Engineer: How does an antibody grip a surface crowded with carboxylates, yet broken by exposed backbone and hydrophobic side chains? That is the problem at this site on a HicB-like antitoxin domain-containing protein from Actinomycetes.

The target sequence is: MADSRTVTVPVVVERDEDGVWCAHAQLRPGLGAHGEGDTEEAALEDLREALTGLIEEFGAPRELSITVAA

The starting antibody Fv is: VH: QVQLQESGPGLVKPSQTLSLTCSFSGFSIATSKGRYGWIRQPSGKGLEWLAHIRYDDRKRYNPSLKSRLTISKDTSKNQVSLKITSVTAADTAVYFCARAERHRHGFDSWGQGTLVTVSS VL: DIQMTQSTSSLSASVGDRVTITCRASQSIGGDLNWYQQKPGKAVKLLIYWISNLESGVPSRFSGSGSGTDYTLTISSLQQEDFATYFCQQSNIRTSTFGQGTKLEIK

Predicted structure:
């Protein structure tokens, strides 16, 4: 049974000169994807699909969670 | 085996409209999440991207040529087409179609190209 | 619009040499930078995508690097079959621009 897990990445989202929403993110240095759409949410969903494809091919990045005192 | 084949008129007179078709085999553009582009190369020159169309019908055009270009796809024929209006001798080139997979940004499959000459 | 410049149009080298081909963007690009190989009579071949990722089936002697405006393709030990023209390409979400190409000739 394949486990599901959440991968979180920083994103950049903006509208271009034609009013189309554009998003991009890097899964790791040198490996990233773009998304576009008529709304911010559509662009992010487009980007999510592209990143999912990269993860399926190259694996998810390793993460270390650190808890620090506030 | 994925194959792309360009089809064009060979010779076009100035001021006419150039029509090109890319036929795909070995996969379906109706069910694939690809991006399909047109690139041209004048003799002895570099590659010039013209346009692309995505599986979801979103289109992008080279800004310097946008007013003369129309890209479209026909999923029932498994084809992508490009029209270039008001051609001149500067449009003489080998025209390539190419495919990029959704999550990759490079064009990973190319046709062999078709020469189009614009001449009186 | 982003312009891509390959300052060397032709480069000569011998089999076994380490060869570096450069590509400069007119402004900083995010990282969607690809390299292609074109040989006479052959389909154009994607070598590297996203700066440094080798396309499947590409020999490991090919590598890519760079950031900001400056990018390189390196062939660590040139082989006879590497005689070709090499193009860089930036692709942002809206447009795509190729460099003008560098023809690699074998001495």

Analyst: Every structure and outcome here is computed by a prediction model, with nothing measured in a lab. Numbering is sequential along each chain. Binder residues are marked heavy or light; the rest are the target's.

Engineer: How does heavy H103F + light Y49F + light N53V affect recognition of the target?

Analyst: Predicted recognition improves, and this design becomes the reference. Light F49 and V53 both settle against target F58, at the cost of light N53's hydrogen bond to the G30 backbone. Heavy F103 trades a hydrogen bond to E57 for packing against A50 and E57. Covering hydrophobic surface plausibly helps, though no substitution is isolated.

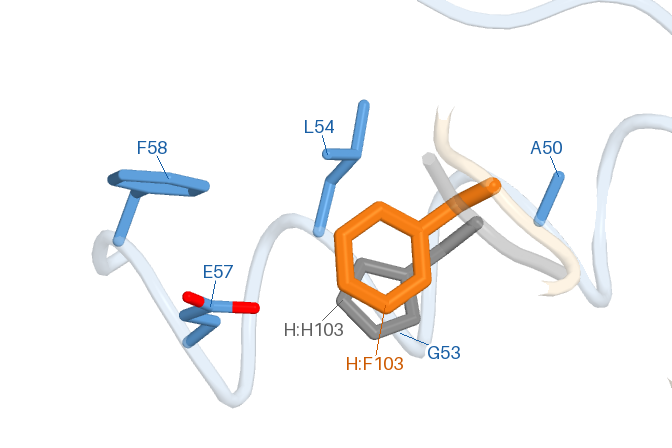
Heavy H103F, with the old side chain gray, the new one orange, and target A50, G53, L54, E57 and F58 blue. Each close-up shows one of several predicted models, with close polar atoms joined by dashes; the text counts only contacts that most of the models share.

Engineer: Could heavy R102P + heavy F103Y + heavy H105F give a tighter hold?

Analyst: No, the predicted hold is looser. Proline loses heavy R102's salt bridges to D46 and E49, and heavy F105 cannot keep histidine's hydrogen bonds to target G32 and H34. Heavy Y103 gains a hydrogen bond to E57, apparently too little compensation.

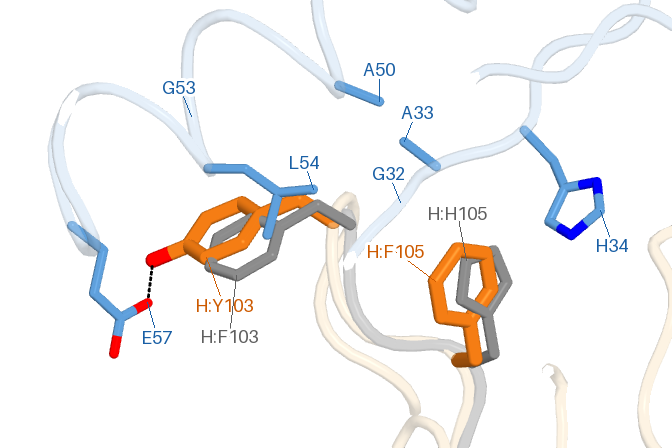
Heavy F103Y and H105F beside target G32, H34, A50 and E57.

Engineer: With heavy R58I + light G31N, is binding tightened or loosened?

Analyst: Tightened, the model suggests, and both carry forward. Heavy I58 gives up salt bridges to E36 and D38 but adds nonpolar contact with V20. Where glycine made no lasting contact, light N31 rests on target L31 and hydrogen-bonds to the G32 backbone. The binder also shifts, pairing heavy K66 with D18 and bringing light W50 onto G53 and L54.

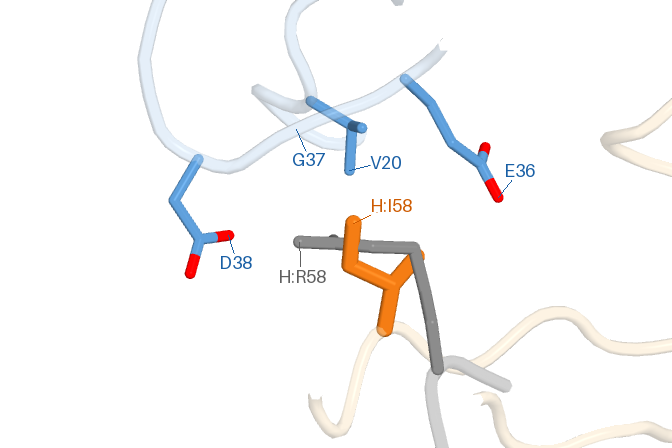
Heavy R58I beside target V20, E36, G37 and D38.

Engineer: In the model, does heavy F103H + light I93H tighten or loosen the complex?

Analyst: It tightens the modelled complex, giving a new reference. In the shifted pose, heavy F103 only grazes D46, whereas histidine hydrogen-bonds to its side chain and backbone and lies against E49 and A50. Light H93 touches target H34 and E36 much as isoleucine does. The new polar contacts suggest an explanation, but either substitution could contribute.

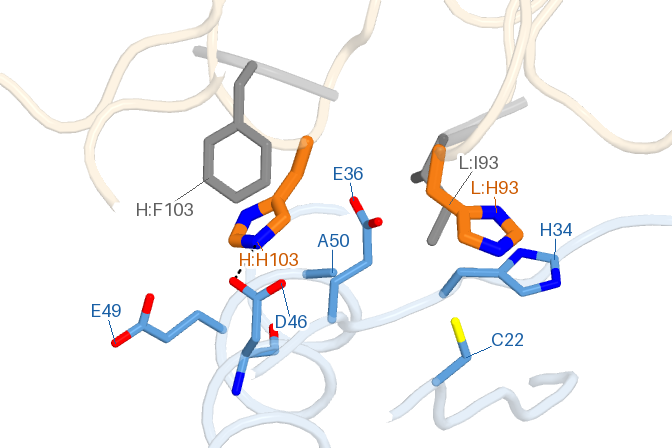
Heavy F103H and light I93H near target H34, E36, D46 and E49, with the old binder laid onto the new pose.

Engineer: Does heavy R54K + heavy I58V + light N31I outperform the reference?

Analyst: No, it is predicted to underperform. Heavy K54 keeps the salt bridges but loses arginine's packing against E36, and the smaller heavy V58 reaches only V20. Light I31 gains F58, but its side chain cannot hydrogen-bond to G32. Any of these losses could matter.

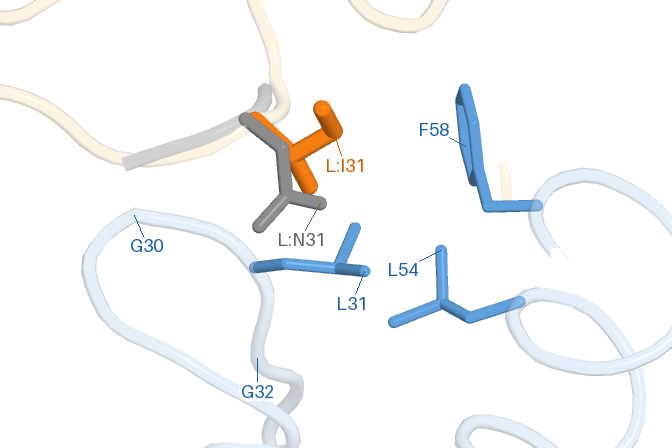
Light N31I beside target L31, G32 and F58.

Engineer: Is the binder worse after heavy I58Q + heavy R102L + light R94F?

Analyst: Yes, predicted binding is far worse. Light R94 pairs with the acidic run D16, E17 and D18; phenylalanine lies instead along target H34 to E36 as the pose moves. Heavy L102 loses the E49 salt bridge, and heavy Q58 leaves V20. Lost charge pairing is a likely cause.

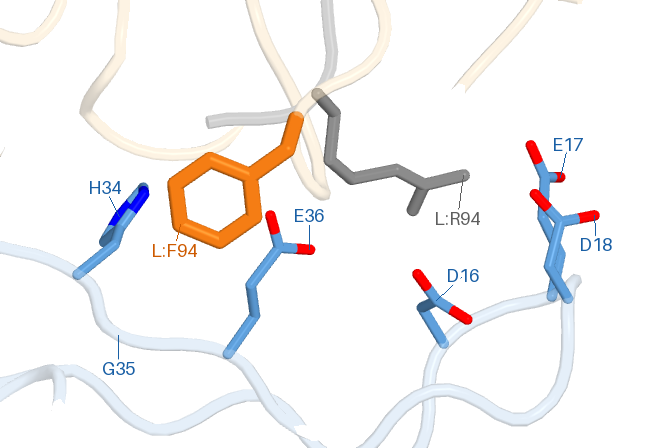
Light R94F with target D16, E17, D18, H34 and E36.

Engineer: What does light W50Y + light V53T + light H93K do to recognition?

Analyst: Predicted recognition suffers greatly. Light W50 spans G53, L54, E57 and F58 on the target helix, while the smaller tyrosine covers only L54 and F58. Polar light T53 skims E57 and F58, where valine sits snugly, and light K93 loses E36. Poorer coverage of the helix probably contributes.

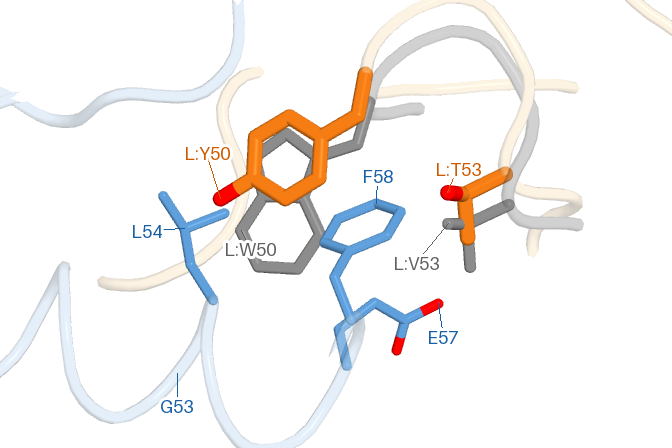
Light W50Y and V53T beside target G53, L54, E57 and F58.

Engineer: Could light N31G + light H93I strengthen the hold?

Analyst: No, a much looser hold is expected. Glycine loses the contacts with target L31 and G32. Light I93 adds C22 and G35, but the binder shifts and heavy H103 loses its hydrogen bond to the D46 side chain. Light N31 may help fix the pose.

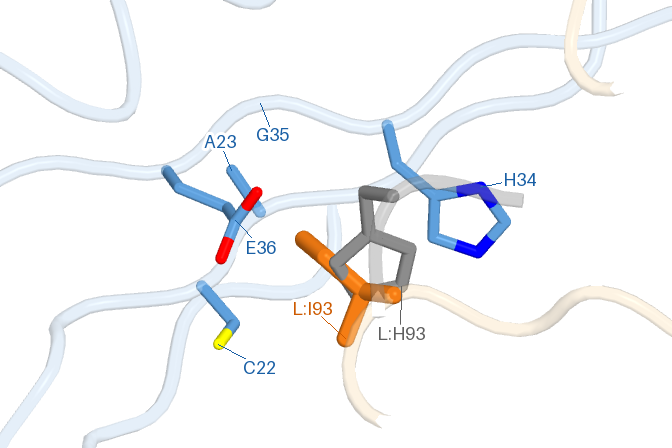
Light H93I beside target C22, H34, G35 and E36.

Engineer: Is binding tightened or loosened with heavy R60N + light N31D?

Analyst: Greatly loosened in the prediction, with no reliable placement of the binder. In the reference, heavy R60 bridges D16, D18 and E36 and leans on V20. Removing that positive charge while adding a negative one plausibly suits this acidic target badly.

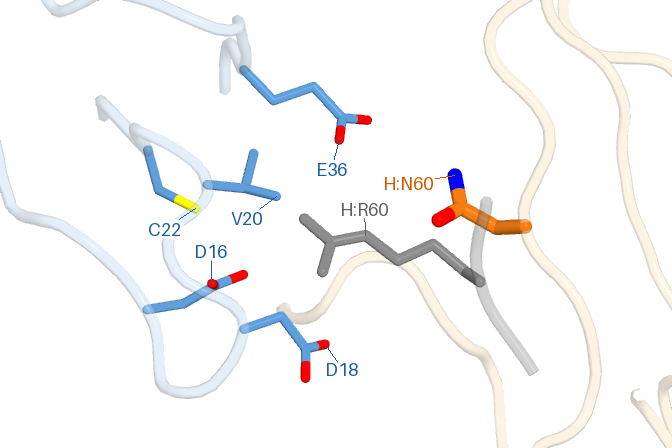
Heavy R60N with target D16, D18, V20 and E36.

Engineer: Does heavy R54T + heavy H103Y tighten or loosen the modelled complex?

Analyst: It loosens the modelled complex. Short, neutral heavy T54 loses arginine's salt bridges to E36 and D46. Heavy Y103 keeps A50 but drops the hydrogen bonds to D46, and heavy R102 parts from E49. A new bridge from heavy R35 to E36 seems not to compensate.

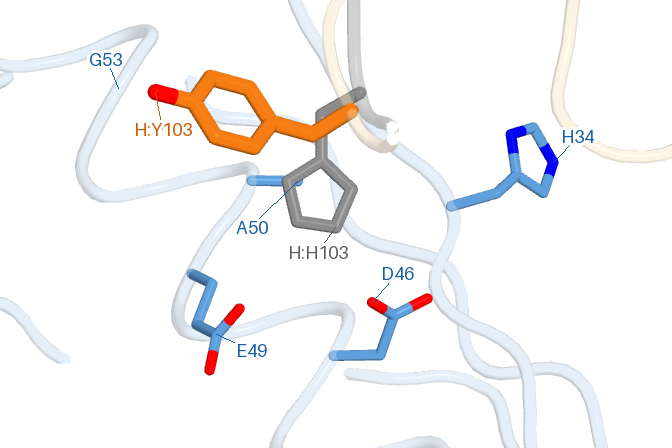
Heavy H103Y beside target D46, E49 and A50.

Engineer: Is it fair to say that light N31S + light H93I outperforms the reference?

Analyst: No, it underperforms in the model. Light S31 keeps asparagine's contacts with L31 and G32, while light I93 exchanges E36 for C22, so the contacts explain little. Still, the drop is smaller than with light G31 alongside the same isoleucine, suggesting that serine's contacts are useful.

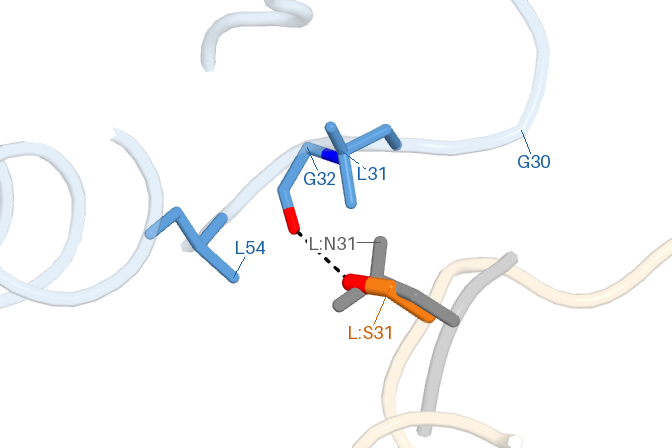
Light N31S beside target G30, L31, G32 and L54.

Engineer: Does heavy R60D + light G30Q + light R94S make a worse binder?

Analyst: Yes, far worse by prediction, and the model cannot settle on a pose. Both arginines facing D16 and D18 are gone, and heavy D60 would probably repel those carboxylates. Light G30 hardly meets the target in the reference, so glutamine's part is unclear.

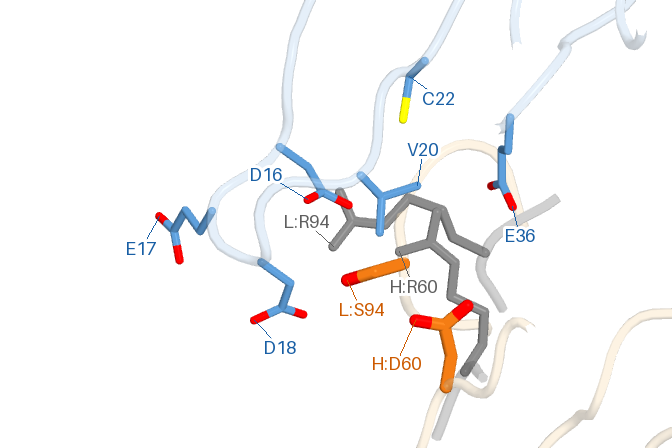
Heavy R60D and light R94S with target D16, E17, D18 and E36.

Engineer: How does recognition respond to light N31S + light V53N + light H93I?

Analyst: Predicted recognition suffers severely. Light N53 leaves E57 and F58 for the target G30 backbone. The pose shifts, light S31 loses L31 and G32, and light I93 spreads onto C22 and G35. Light N31S + H93I alone costs less, so light V53N accounts for the further drop, probably by releasing the helix.

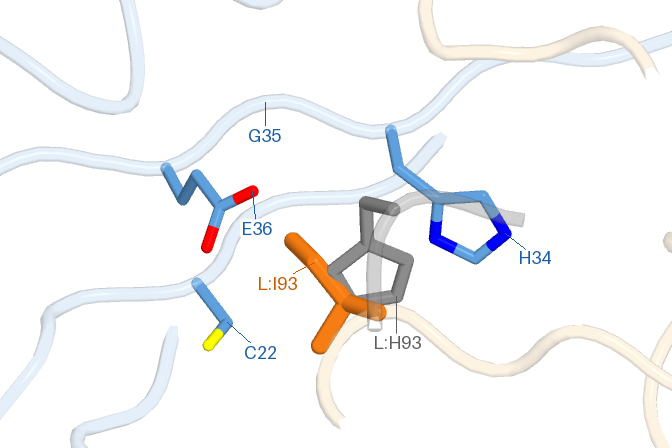
Light H93I with target C22, H34, G35 and E36.

Engineer: Could heavy R54K + heavy R60H grip more tightly?

Analyst: No, the computed grip is looser. Heavy H60 hydrogen-bonds to E36 but lacks arginine's salt bridges and its V20 contact. Heavy K54 again keeps its charge pairing without the packing on E36. Arginine's reach and broad, charged tip seem useful here.

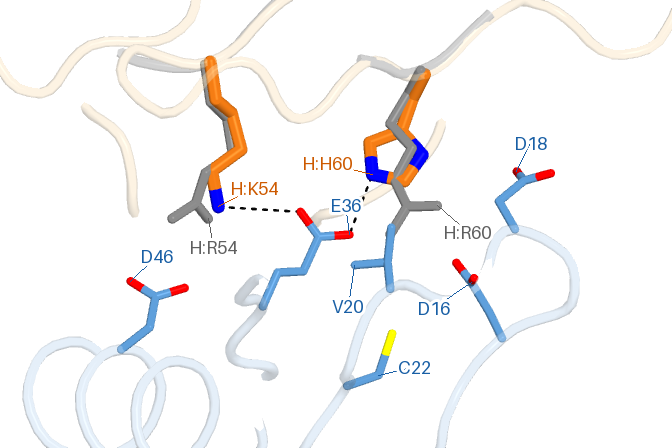
Heavy R60H and R54K beside target D16, D18, E36 and D46.

Engineer: With heavy R60Y + light S52G + light H93S, is binding tighter or looser?

Analyst: Much looser, the model suggests, and no pose is dependable enough to read. Tyrosine lacks heavy R60's charge, and serine probably cannot cover target H34 and E36 as light H93 does. Light S52 has only a glancing contact with F58 to lose.

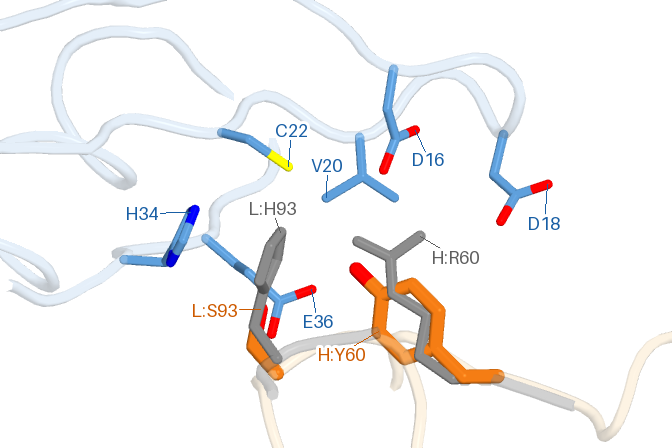
Heavy R60Y and light H93S near target D16, D18, H34 and E36, with the variant laid onto the reference pose.

Engineer: Does heavy R60Y + heavy H103Y tighten or loosen the computed complex?

Analyst: It loosens the computed complex greatly, leaving the pose uncertain. The tyrosines replace residues that engage D16, D18, E36 and D46. Heavy H103Y does less harm alongside heavy R54T, which hints that heavy R60 is especially hard to replace.

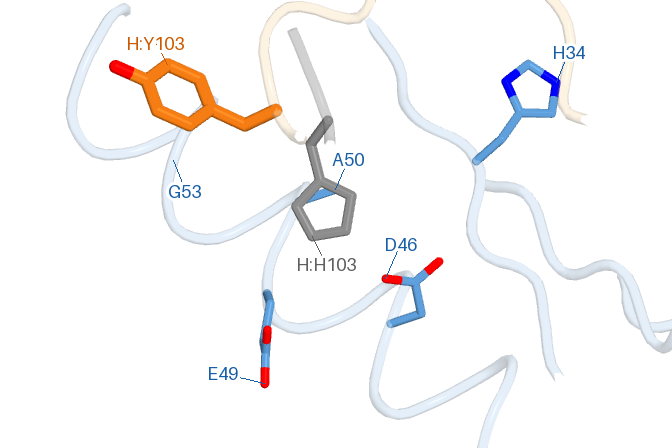
Heavy H103Y with target H34, D46, E49 and A50.

Engineer: Would heavy I58R + light R94K outperform the reference?

Analyst: No, it is expected to underperform. Heavy R58 keeps isoleucine's packing and adds salt bridges to E36 and D38, but heavy R60 loses V20. Light K94 bridges only E17, giving up the pairing with D16 and D18. Where a positive charge sits seems to matter more than the total.

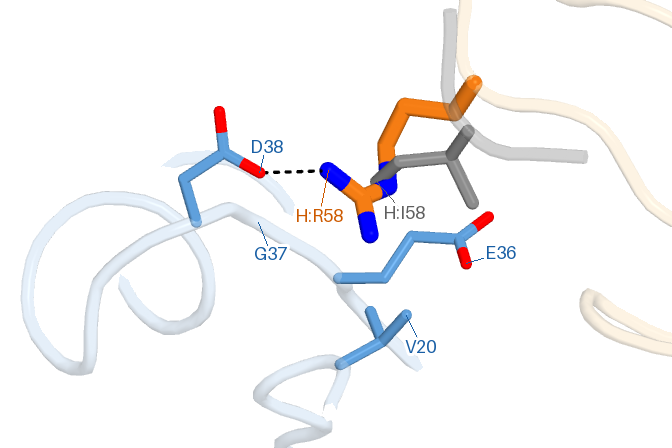
Heavy I58R beside target V20, E36, G37 and D38.

Engineer: Which design ranks highest overall?

Analyst: The reference, which differs from the start by heavy R58I + light G31N + light Y49F + light N53V + light I93H. Its interface is confidently modelled, and its predicted binding is far better than the start's.

Its sequence is: VH: QVQLQESGPGLVKPSQTLSLTCSFSGFSIATSKGRYGWIRQPSGKGLEWLAHIRYDDIKRYNPSLKSRLTISKDTSKNQVSLKITSVTAADTAVYFCARAERHRHGFDSWGQGTLVTVSS VL: DIQMTQSTSSLSASVGDRVTITCRASQSIGNDLNWYQQKPGKAVKLLIFWISVLESGVPSRFSGSGSGTDYTLTISSLQQEDFATYFCQQSNHRTSTFGQGTKLEIK

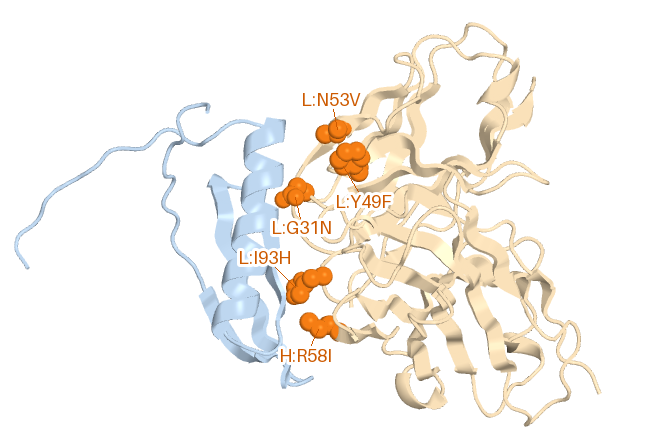
The whole final complex, with the target pale blue, the binder pale orange, and side chains that differ from the start as orange spheres.

Engineer: What does this target want from a binder?

Analyst: The predictions favor arginines facing the carboxylates: heavy R60 and light R94 at D16 to D18, heavy R54 between E36 and D46, and heavy R102 at E49. They favor hydrogen bonds from heavy H103 to D46 and from light N31 to the G32 backbone, with light H93 against target H34 and E36. Hydrophobic residues complete the fit: heavy I58 on V20, and light W50 and V53 on the helix around F58.

They disfavor neutral or acidic replacements for those arginines, even lysine at heavy 54 or light 94, tyrosine at heavy 103, glycine at light 31, and polar residues at light 53. Most of these preferences are inferred from substitutions made together.